The target was glyoxalase from Desulfarculaceae.

Target sequence (possibly a single domain): MELKLDHVHLRCQDLEAAVSYYQKMLGGEVVARIEARGMPLVRMKVGDVFLAFSPQRDDEPEPQSGLHWGTYELGFWVDDVQRAYEELKAKGAEFVIEPMELRPGVWAAFFLAPDGVKIEILHRD

Starting minibinder sequence: DREEAERIRRLLRNAAAAIRPDSSPAEVRARAEAVLREADEIAASPELRAKVERLREKLYLLLDKGVSNESLLRFLLRLAEEIAED

Folding the sequences together gives this model.
């Protein structure tokens, strides 16, 4: 069996706000807008992966934030963490942890995206 | 409130000073947990409690990522400066 990660699906309190955020911050390109049973679904390419976005249903709980079980973050490799940080901060990203060397040769920074999603940008030498 | 923040600043700086290059992972984790517990006891105002909660999230995030002792030391010193800011 061969596997490739195809996508991560994000549930959104405000669909278009989330889509716009990822387009602005990460350079996402919308590749499809689908309507099924009146419910929108947006597919976006970000680097080598796809993100899928769908709106919350009326009866869904509030999104989790802070420390929680399950998928905790999305990690993206970048060429230069300091430069990516400066670009993202200029676009309005709210960093939880500014660029630092976690250990020799491993750099990272973390920012908060909509709906409680944490995003890590990292570089390994 | 300012006095509380200064106590937490000193707490963070003392923790940073105690981290050695050869400190074990268990010792480092125990020290980080002690800092968080003590900071919770000190912080009374809602504003300072919010700062302590953000500090808690940052520390656990870094510990889960395998931060080196040197990098954690420097990060604790940075947090000490941030907690004392208005």
């Amino acid at each position: 069996m061969e596997l490739k990660l195809d996508h991560v699906h994000l549930r959104c309190q405000d669909l278009e706000a989330a889509v716009s955020y990822y387009q602005k911050m990460l350079g996402g390109e919308v590749v499809a807008r689908i309507e099924a049973r009146g419910m929108p679904l947006v597919r976006m390419k970000v680097g080598d992966v796809f993100l899928a976005f769908s709106p919350q249903r009326d009866d869904e709980p509030e999104p989790q934030s802070g420390l929680h079980w399950g998928t905790y973050e999305l990690g993206f490799w970048v060429d230069d963490v300091q430069r990516a940080y400066e670009e993202l901060k200029a676009k309005g990203a709210e960093f939880v942890i500014e660029p630092m060397e976690l250990r020799p040769g491993v750099w990272a920074a973390f920012f908060l995206a909509p709906d409680g999603v944490k995003i890590e940008i990292l570089h390994r030498d | 409130d300012r006095e509380e923040a200064e106590r937490i600043r000193r707490l963070l700086r003392n923790a940073a000073a105690a981290i050695r290059p050869d400190s074990s992972p268990a010792e480092v984790r125990a020290r980080a947990e002690a800092v968080l517990r003590e900071a919770d006891e000190i912080a009374a105002s809602p504003e300072l409690r919010a700062k302590v909660e953000r500090l808690r999230e940052k520390l656990y995030l870094l510990l889960d990522k395998g931060v080196s002792n040197e990098s954690l030391l420097r990060f604790l010193l940075r947090l000490a400066e941030e907690i004392a800011e208005d």

All structures, and every gain, loss or lack of effect described here, were computed rather than measured.

## Candidate 1: Y60K

The Y60K mutation replaced a tyrosine in the binder's third helix that packed against target Leu67. The candidate ranked better and became the parent sequence. Lysine kept the Leu67 contact, while binder Asp64 began to pack against and hydrogen-bond to target Tyr72, and binder Leu61 lost contact with target Ile97. The benefit may have come from this local rearrangement.

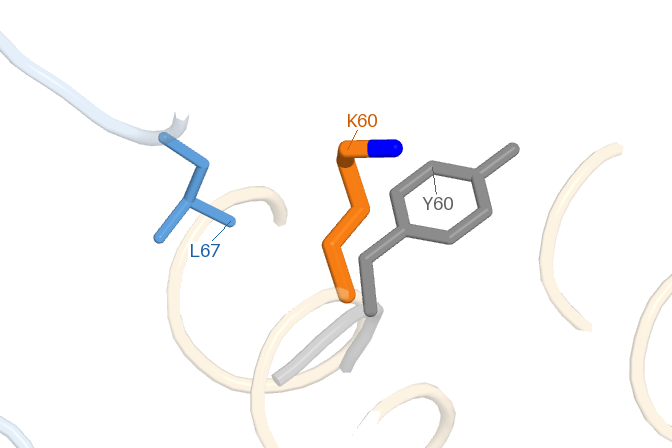
The Y60K mutation beside target Leu67, with the old side chain in gray, the new one in orange and the target in blue. Here and below, any dashes link polar atoms that lie close in one sampled model; only those that persist from model to model count as bonds in the text.

## Candidate 2: K58N/V67E

Binder Lys58, in the third helix, lay against target Val96 and Ile97, and binder Val67, in the following loop, against target Leu102. K58N/V67E was predicted to be severely damaging and was discarded. No reliable binding arrangement emerged, so new contacts could not be assigned. Both mutations reduced the nonpolar surface available to hydrophobic partners, but their effects could not be separated.

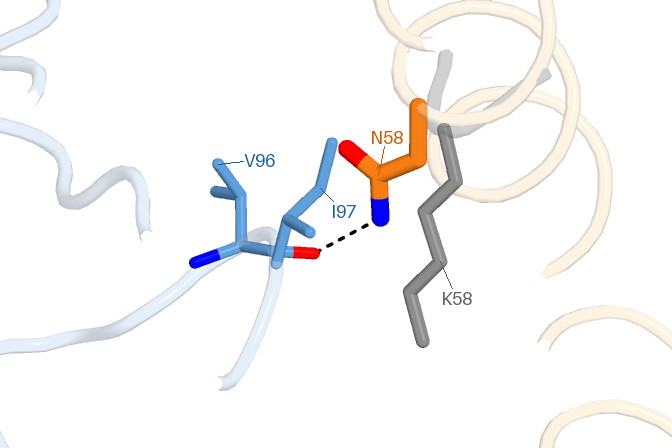
The K58N mutation with target Val96 and Ile97.

## Candidate 3: V67Q

V67Q altered only the binder valine that rested on target Leu102. The modelled interface deteriorated, and the parent sequence was kept. Glutamine merely grazed target Leu102 and Arg103, suggesting that a flexible, polar side chain was a poor substitute for valine's compact hydrophobic one.

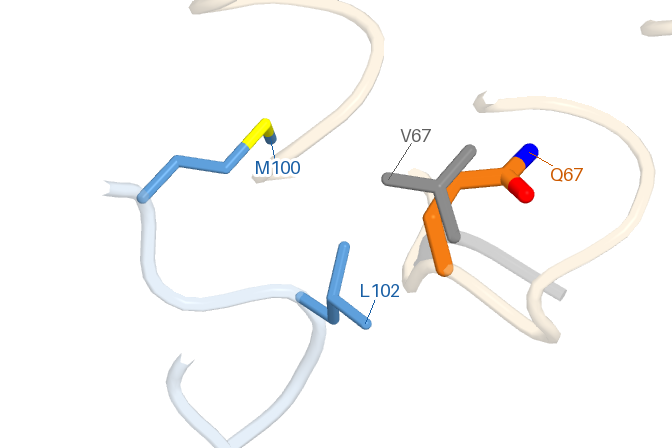
The V67Q mutation with target Met100 and Leu102.

## Candidate 4: L61W/S71Y

Binder Leu61 packed against target Tyr72 and Phe110, while Ser71, in the binder's fourth helix, hydrogen-bonded to the backbone of target Glu101. L61W/S71Y ranked far worse and was dropped. The binder could not be placed with confidence. Two large aromatic groups may have crowded the interface, although either one could have been responsible.

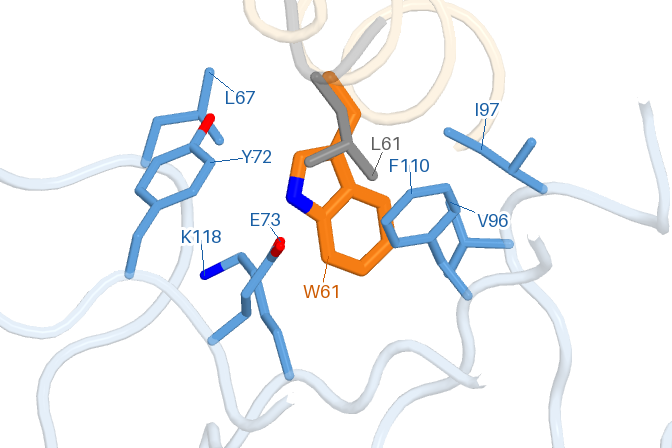
The L61W mutation among target residues including Tyr72, Ile97 and Phe110.

## Candidate 5: K65P

K65P replaced a lysine near the end of the binder's third helix that formed salt bridges with target Glu73 and Glu120, packed against target Phe110 and made a backbone hydrogen bond to target Arg103. The mutation was predicted to destabilize the complex greatly and was rejected. Proline made no consistent target contact, and binder Leu61 and Asp64 both lost target Tyr72. Besides removing the salt bridges, proline probably distorted the helix, since it has no backbone amide hydrogen to donate.

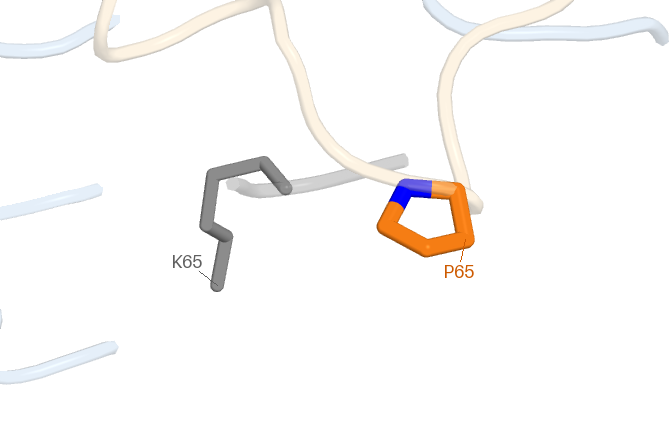
The K65P mutation, with the parent binder superimposed on the candidate.

## Candidate 6: L61F/K65E

L61F/K65E changed the binder leucine touching target Tyr72 and Phe110 and the binder lysine paired with target Glu73 and Glu120. It ranked worse, leaving the parent sequence in place. Phenylalanine packed instead against target Val96, Ile97 and Lys118. Glutamate kept the Arg103 and Phe110 contacts and formed a salt bridge with Lys118, but lay close to both target glutamates. Charge repulsion and altered packing could each have contributed.

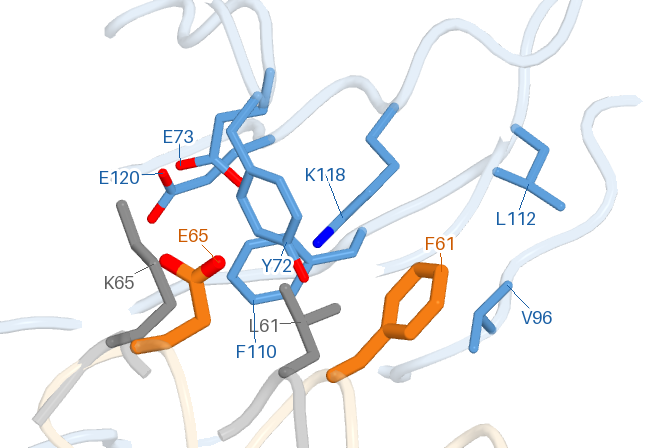
The L61F/K65E mutations with target residues including Tyr72, Glu73, Phe110, Lys118 and Glu120.

## Candidate 7: R54L/G66P

Binder Arg54, in the third helix, had no persistent target contact, whereas the backbone of binder Gly66, in the loop, hydrogen-bonded to target Arg103. R54L/G66P was predicted to be damaging and was not retained. Leucine likewise made no lasting contact. Proline kept the bond and packed against Arg103, but binder Lys65 lost its own bond to that residue and binder Ser68 lost one to target Leu102. A stiffer loop was a plausible cause, though G66P was not tested alone.

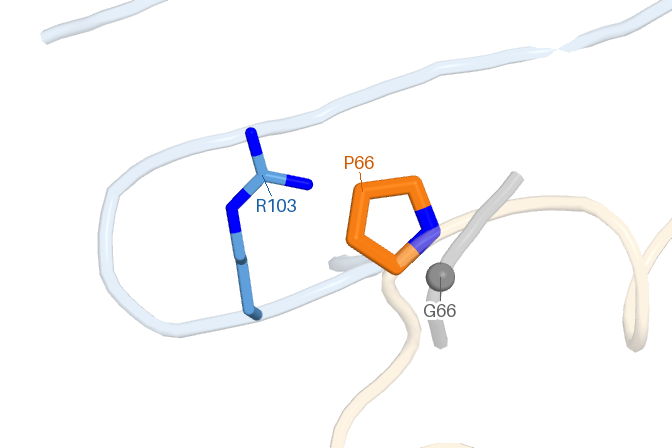
The G66P mutation with target Arg103.

## Candidate 8: V67S

V67S put a small polar residue in place of the binder valine packed against target Leu102. This was predicted to destabilize the complex, so valine stayed. Serine made only glancing contact with target Leu102 and Arg103, and new hydrogen bonds from binder Lys60 and Ser71 did not compensate. As both serine and glutamine had failed, lost hydrophobic packing was a likelier explanation than size.

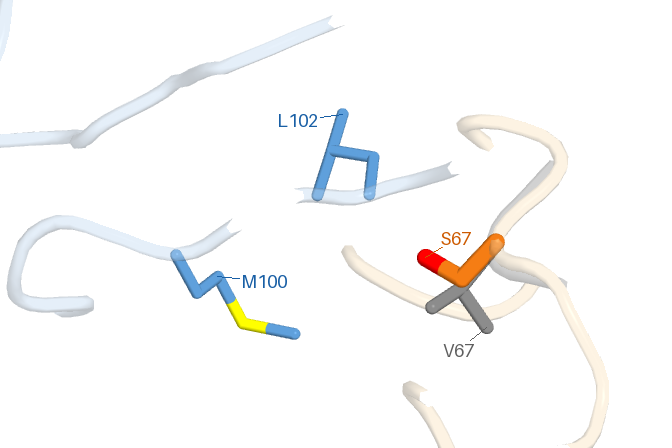
The V67S mutation with target Met100 and Leu102.

## Candidate 9: S71R

S71R lengthened the binder residue that hydrogen-bonded to the backbone of target Glu101. The candidate ranked worse and was set aside. Arginine preserved that bond, added a salt bridge with Glu101 and packed against Glu101 and target Leu102, while binder Phe75 lost contact with target Ile97. The added contacts did not explain the decline, although the extra bulk may have shifted the fourth helix.

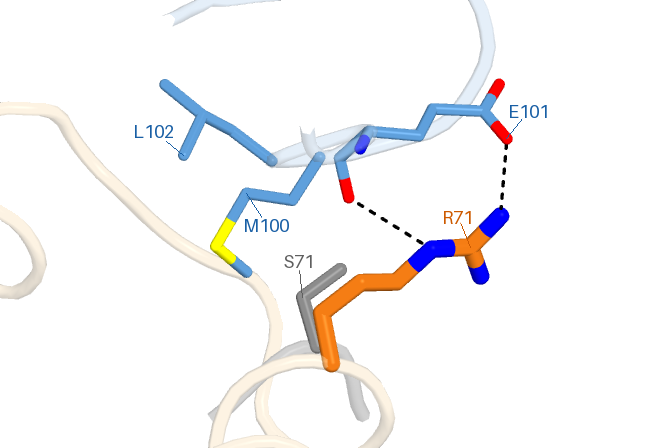
The S71R mutation with target Met100, Glu101 and Leu102.

## Candidate 10: K58Q

K58Q neutralized the binder lysine lying against target Val96 and Ile97. The modelled interface improved, and the mutation joined Y60K in the parent sequence. Glutamine kept both contacts and added a hydrogen bond to the Val96 backbone. Binder Glu57 also gained packing against Val96 and a salt bridge with target Lys118, and binder Ser71 bonded to the backbone of target Leu102. Glutamine appeared long enough to preserve packing while its amide satisfied a backbone polar group.

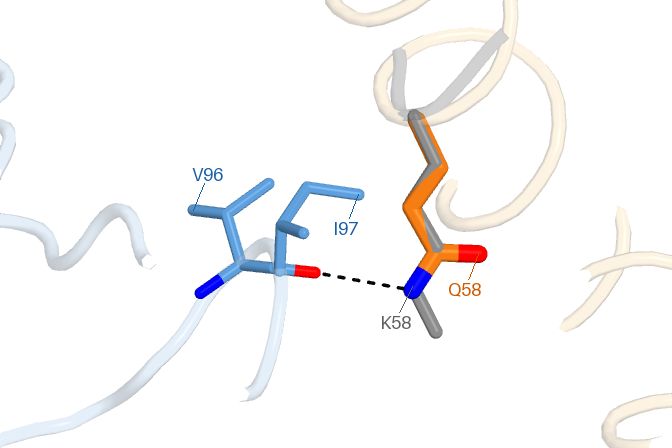
The K58Q mutation with target Val96 and Ile97.

## Candidate 11: L61F

L61F, now on its own, enlarged the binder leucine that contacted target Tyr72 and Phe110. It was predicted to be damaging and was not carried forward. Phenylalanine touched target Tyr72 and Lys118 but no longer Phe110. The flat, rigid ring probably fitted this hydrophobic site less well than a branched aliphatic chain.

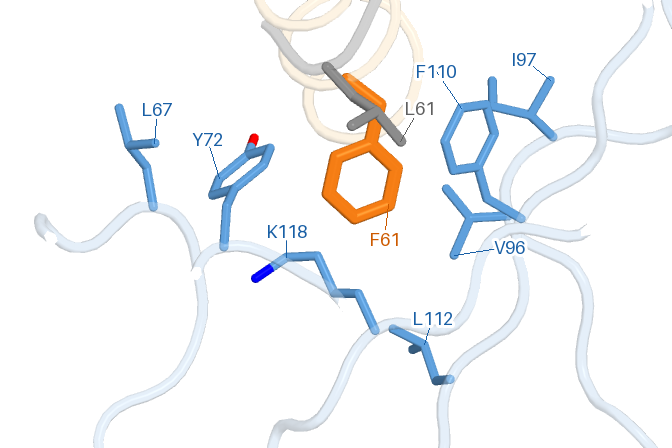
The L61F mutation with target residues including Tyr72, Phe110 and Lys118.

## Candidate 12: E57M/K65H

Binder Glu57, in the third helix, touched target Val96 and formed a salt bridge with target Lys118. Binder Lys65 still paired with target Glu73 and Glu120 and contacted target Arg103 and Phe110. E57M/K65H was predicted to stabilize the complex and became the parent sequence.

Methionine packed against target Gly66, Leu67, Val96 and Leu112. Histidine lay against target Tyr72 and Phe110, hydrogen-bonded to Glu73 and kept the backbone bond to Arg103. Broader packing apparently outweighed the lost salt bridges, but neither mutation could be credited individually.

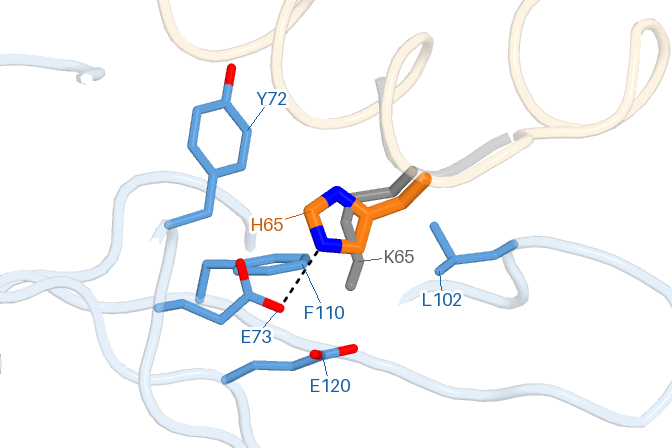
The K65H mutation with target residues including Tyr72, Glu73, Phe110 and Glu120.

## Candidate 13: L61A

L61A shortened the binder leucine, which by then packed against target Leu67, Tyr72 and Phe110. The modelled interface deteriorated sharply, and leucine was retained. Alanine only brushed target Leu67 and Ile97, and binder Met57 lost target Gly66 and Leu67. The truncation probably left a gap in the hydrophobic cluster and loosened the adjacent packing.

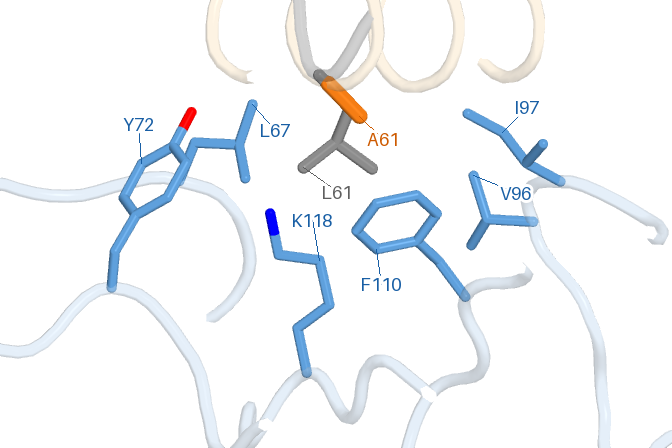
The L61A mutation with target residues including Leu67, Tyr72, Ile97 and Phe110.

## Candidate 14: K60E/V67D

K60E/V67D introduced acidic residues at binder Lys60, which touched target Leu67, and binder Val67, which touched target Leu102. The candidate ranked far worse and was discarded. Glutamate kept the Leu67 contact. Aspartate touched target Arg103 and bonded to Leu102 through its backbone but did not pack against it, while binder Gly66 and Ser68 lost their backbone bonds to Arg103 and Leu102, respectively. This matched the earlier losses with polar replacements for Val67, although K60E may also have contributed.

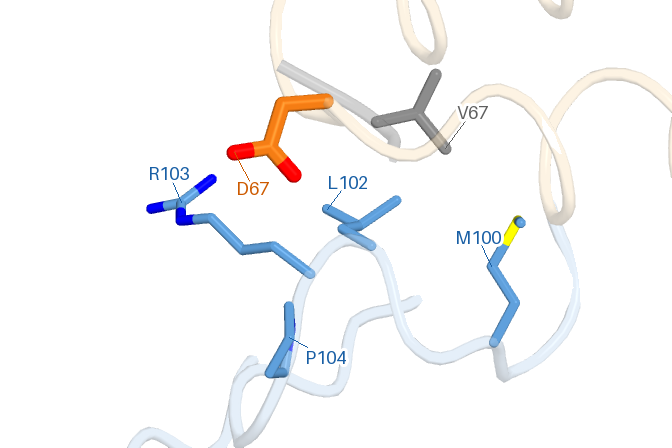
The V67D mutation with target Met100, Leu102, Arg103 and Pro104.

## Candidate 15: L61H/S68V

Binder Leu61 sat against target Leu67, Tyr72 and Phe110. Binder Ser68, in the loop, touched target Arg103 and hydrogen-bonded to the backbone of target Leu102 through both its own backbone and its side chain. L61H/S68V was predicted to be highly damaging, and the parent sequence stood.

Histidine contacted target Leu67, Ile97 and Phe110 and bonded to target Glu73, but lost Tyr72. Valine made no lasting contact, and binder Gly66 and Ser71 each lost a hydrogen bond. A polar ring in the hydrophobic site, loss of the serine hydroxyl, or both could have been the cause.

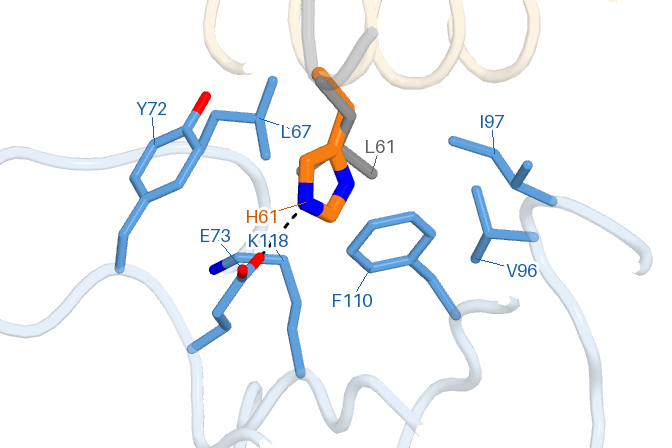
The L61H mutation with target residues including Leu67, Tyr72, Glu73, Ile97 and Phe110.

## Candidate 16: E82A

E82A removed a negative charge in the binder's fourth helix that lay near target Glu98. The mutation was predicted to be tolerated, without a clear gain, and was not adopted. Alanine had no consistent target contact. Any repulsion between the glutamates was probably weak, perhaps because water screened it.

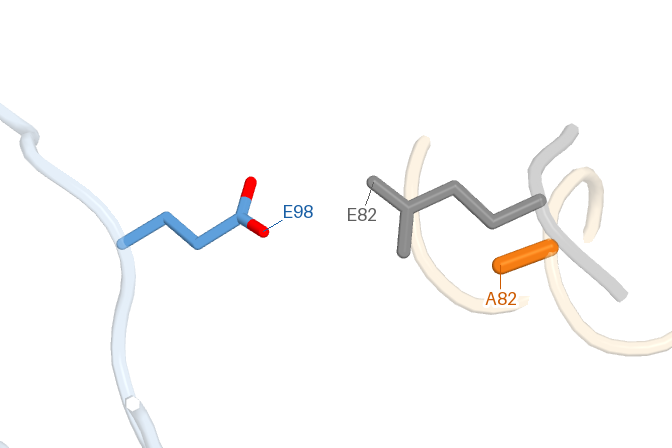
The E82A mutation with target Glu98.

## Candidate 17: R54V

R54V replaced binder Arg54, which in this parent sequence hydrogen-bonded to the backbone of target Phe95. The candidate ranked about the same, so arginine was kept. Valine lost the bond and scarcely reached target Val96, suggesting that this position contributed little.

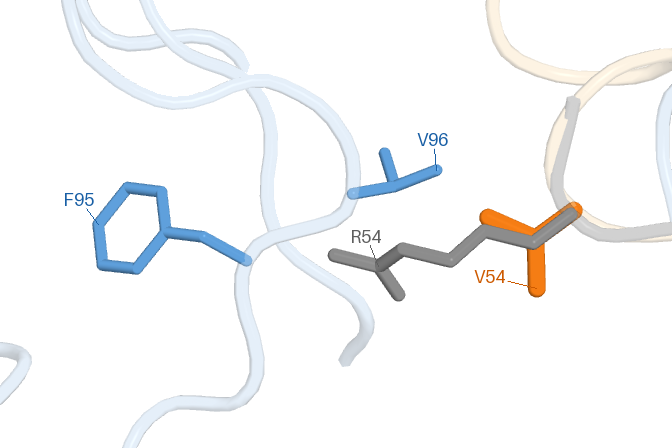
The R54V mutation with target Phe95 and Val96.

## Candidate 18: S71A

S71A removed the binder hydroxyl that bonded to the backbones of target Glu101 and Leu102. The modelled interface was essentially unchanged in quality, and serine remained. Alanine packed against Leu102 instead. Together with the arginine and tyrosine candidates, this suggested that small size mattered more here than hydrogen bonding.

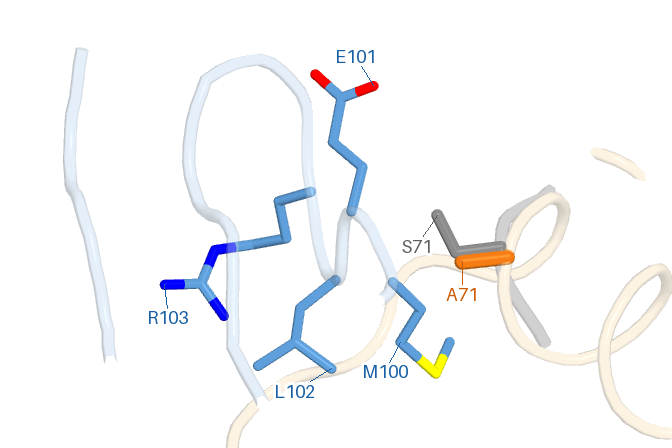
The S71A mutation with target Met100, Glu101, Leu102 and Arg103.

## Final design

Candidate 12, carrying E57M/K58Q/Y60K/K65H, was the best overall. It ranked far better than the starting design, and its interface was predicted with confidence.

Final sequence: DREEAERIRRLLRNAAAAIRPDSSPAEVRARAEAVLREADEIAASPELRAKVERLRMQLKLLLDHGVSNESLLRFLLRLAEEIAED

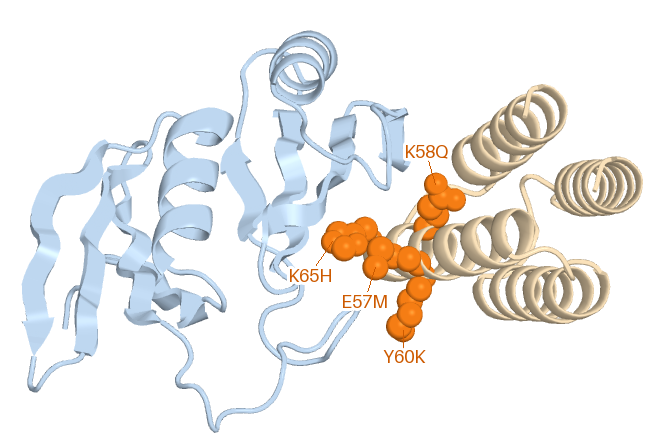
The final complex, with the target in pale blue, the binder in pale orange and the side chains that differ from the start as orange spheres.

The predictions favored a third helix that packed closely against the target's hydrophobic and aromatic residues. Leucine suited binder position 61, against target Leu67, Tyr72 and Phe110, and both alanine and phenylalanine were inferior. Glutamine at binder position 58 combined packing with a bond to the target backbone, and lysine was preferred to tyrosine at 60. Binder Met57 and His65 were favored as a pair, supplying broad packing and a hydrogen bond to target Glu73.

Along the target strand from Met100 to Arg103, the predictions favored hydrophobic valine at binder position 67 and a small residue at 71, with binder Gly66 and Ser68 supplying hydrogen bonds. Binder Leu62 and Phe75 covered target Ile97 and Met100, and binder Arg78 paired with target Glu98, but these three were never varied. Binder positions 54 and 82 appeared permissive.

The clearest changes to avoid in the binder were proline at 65, a polar residue at 67, arginine at 71, and shrinking or enlarging Leu61. Glutamate at 65, proline at 66 and valine at 68 were also suspect, though each was tested only alongside another mutation.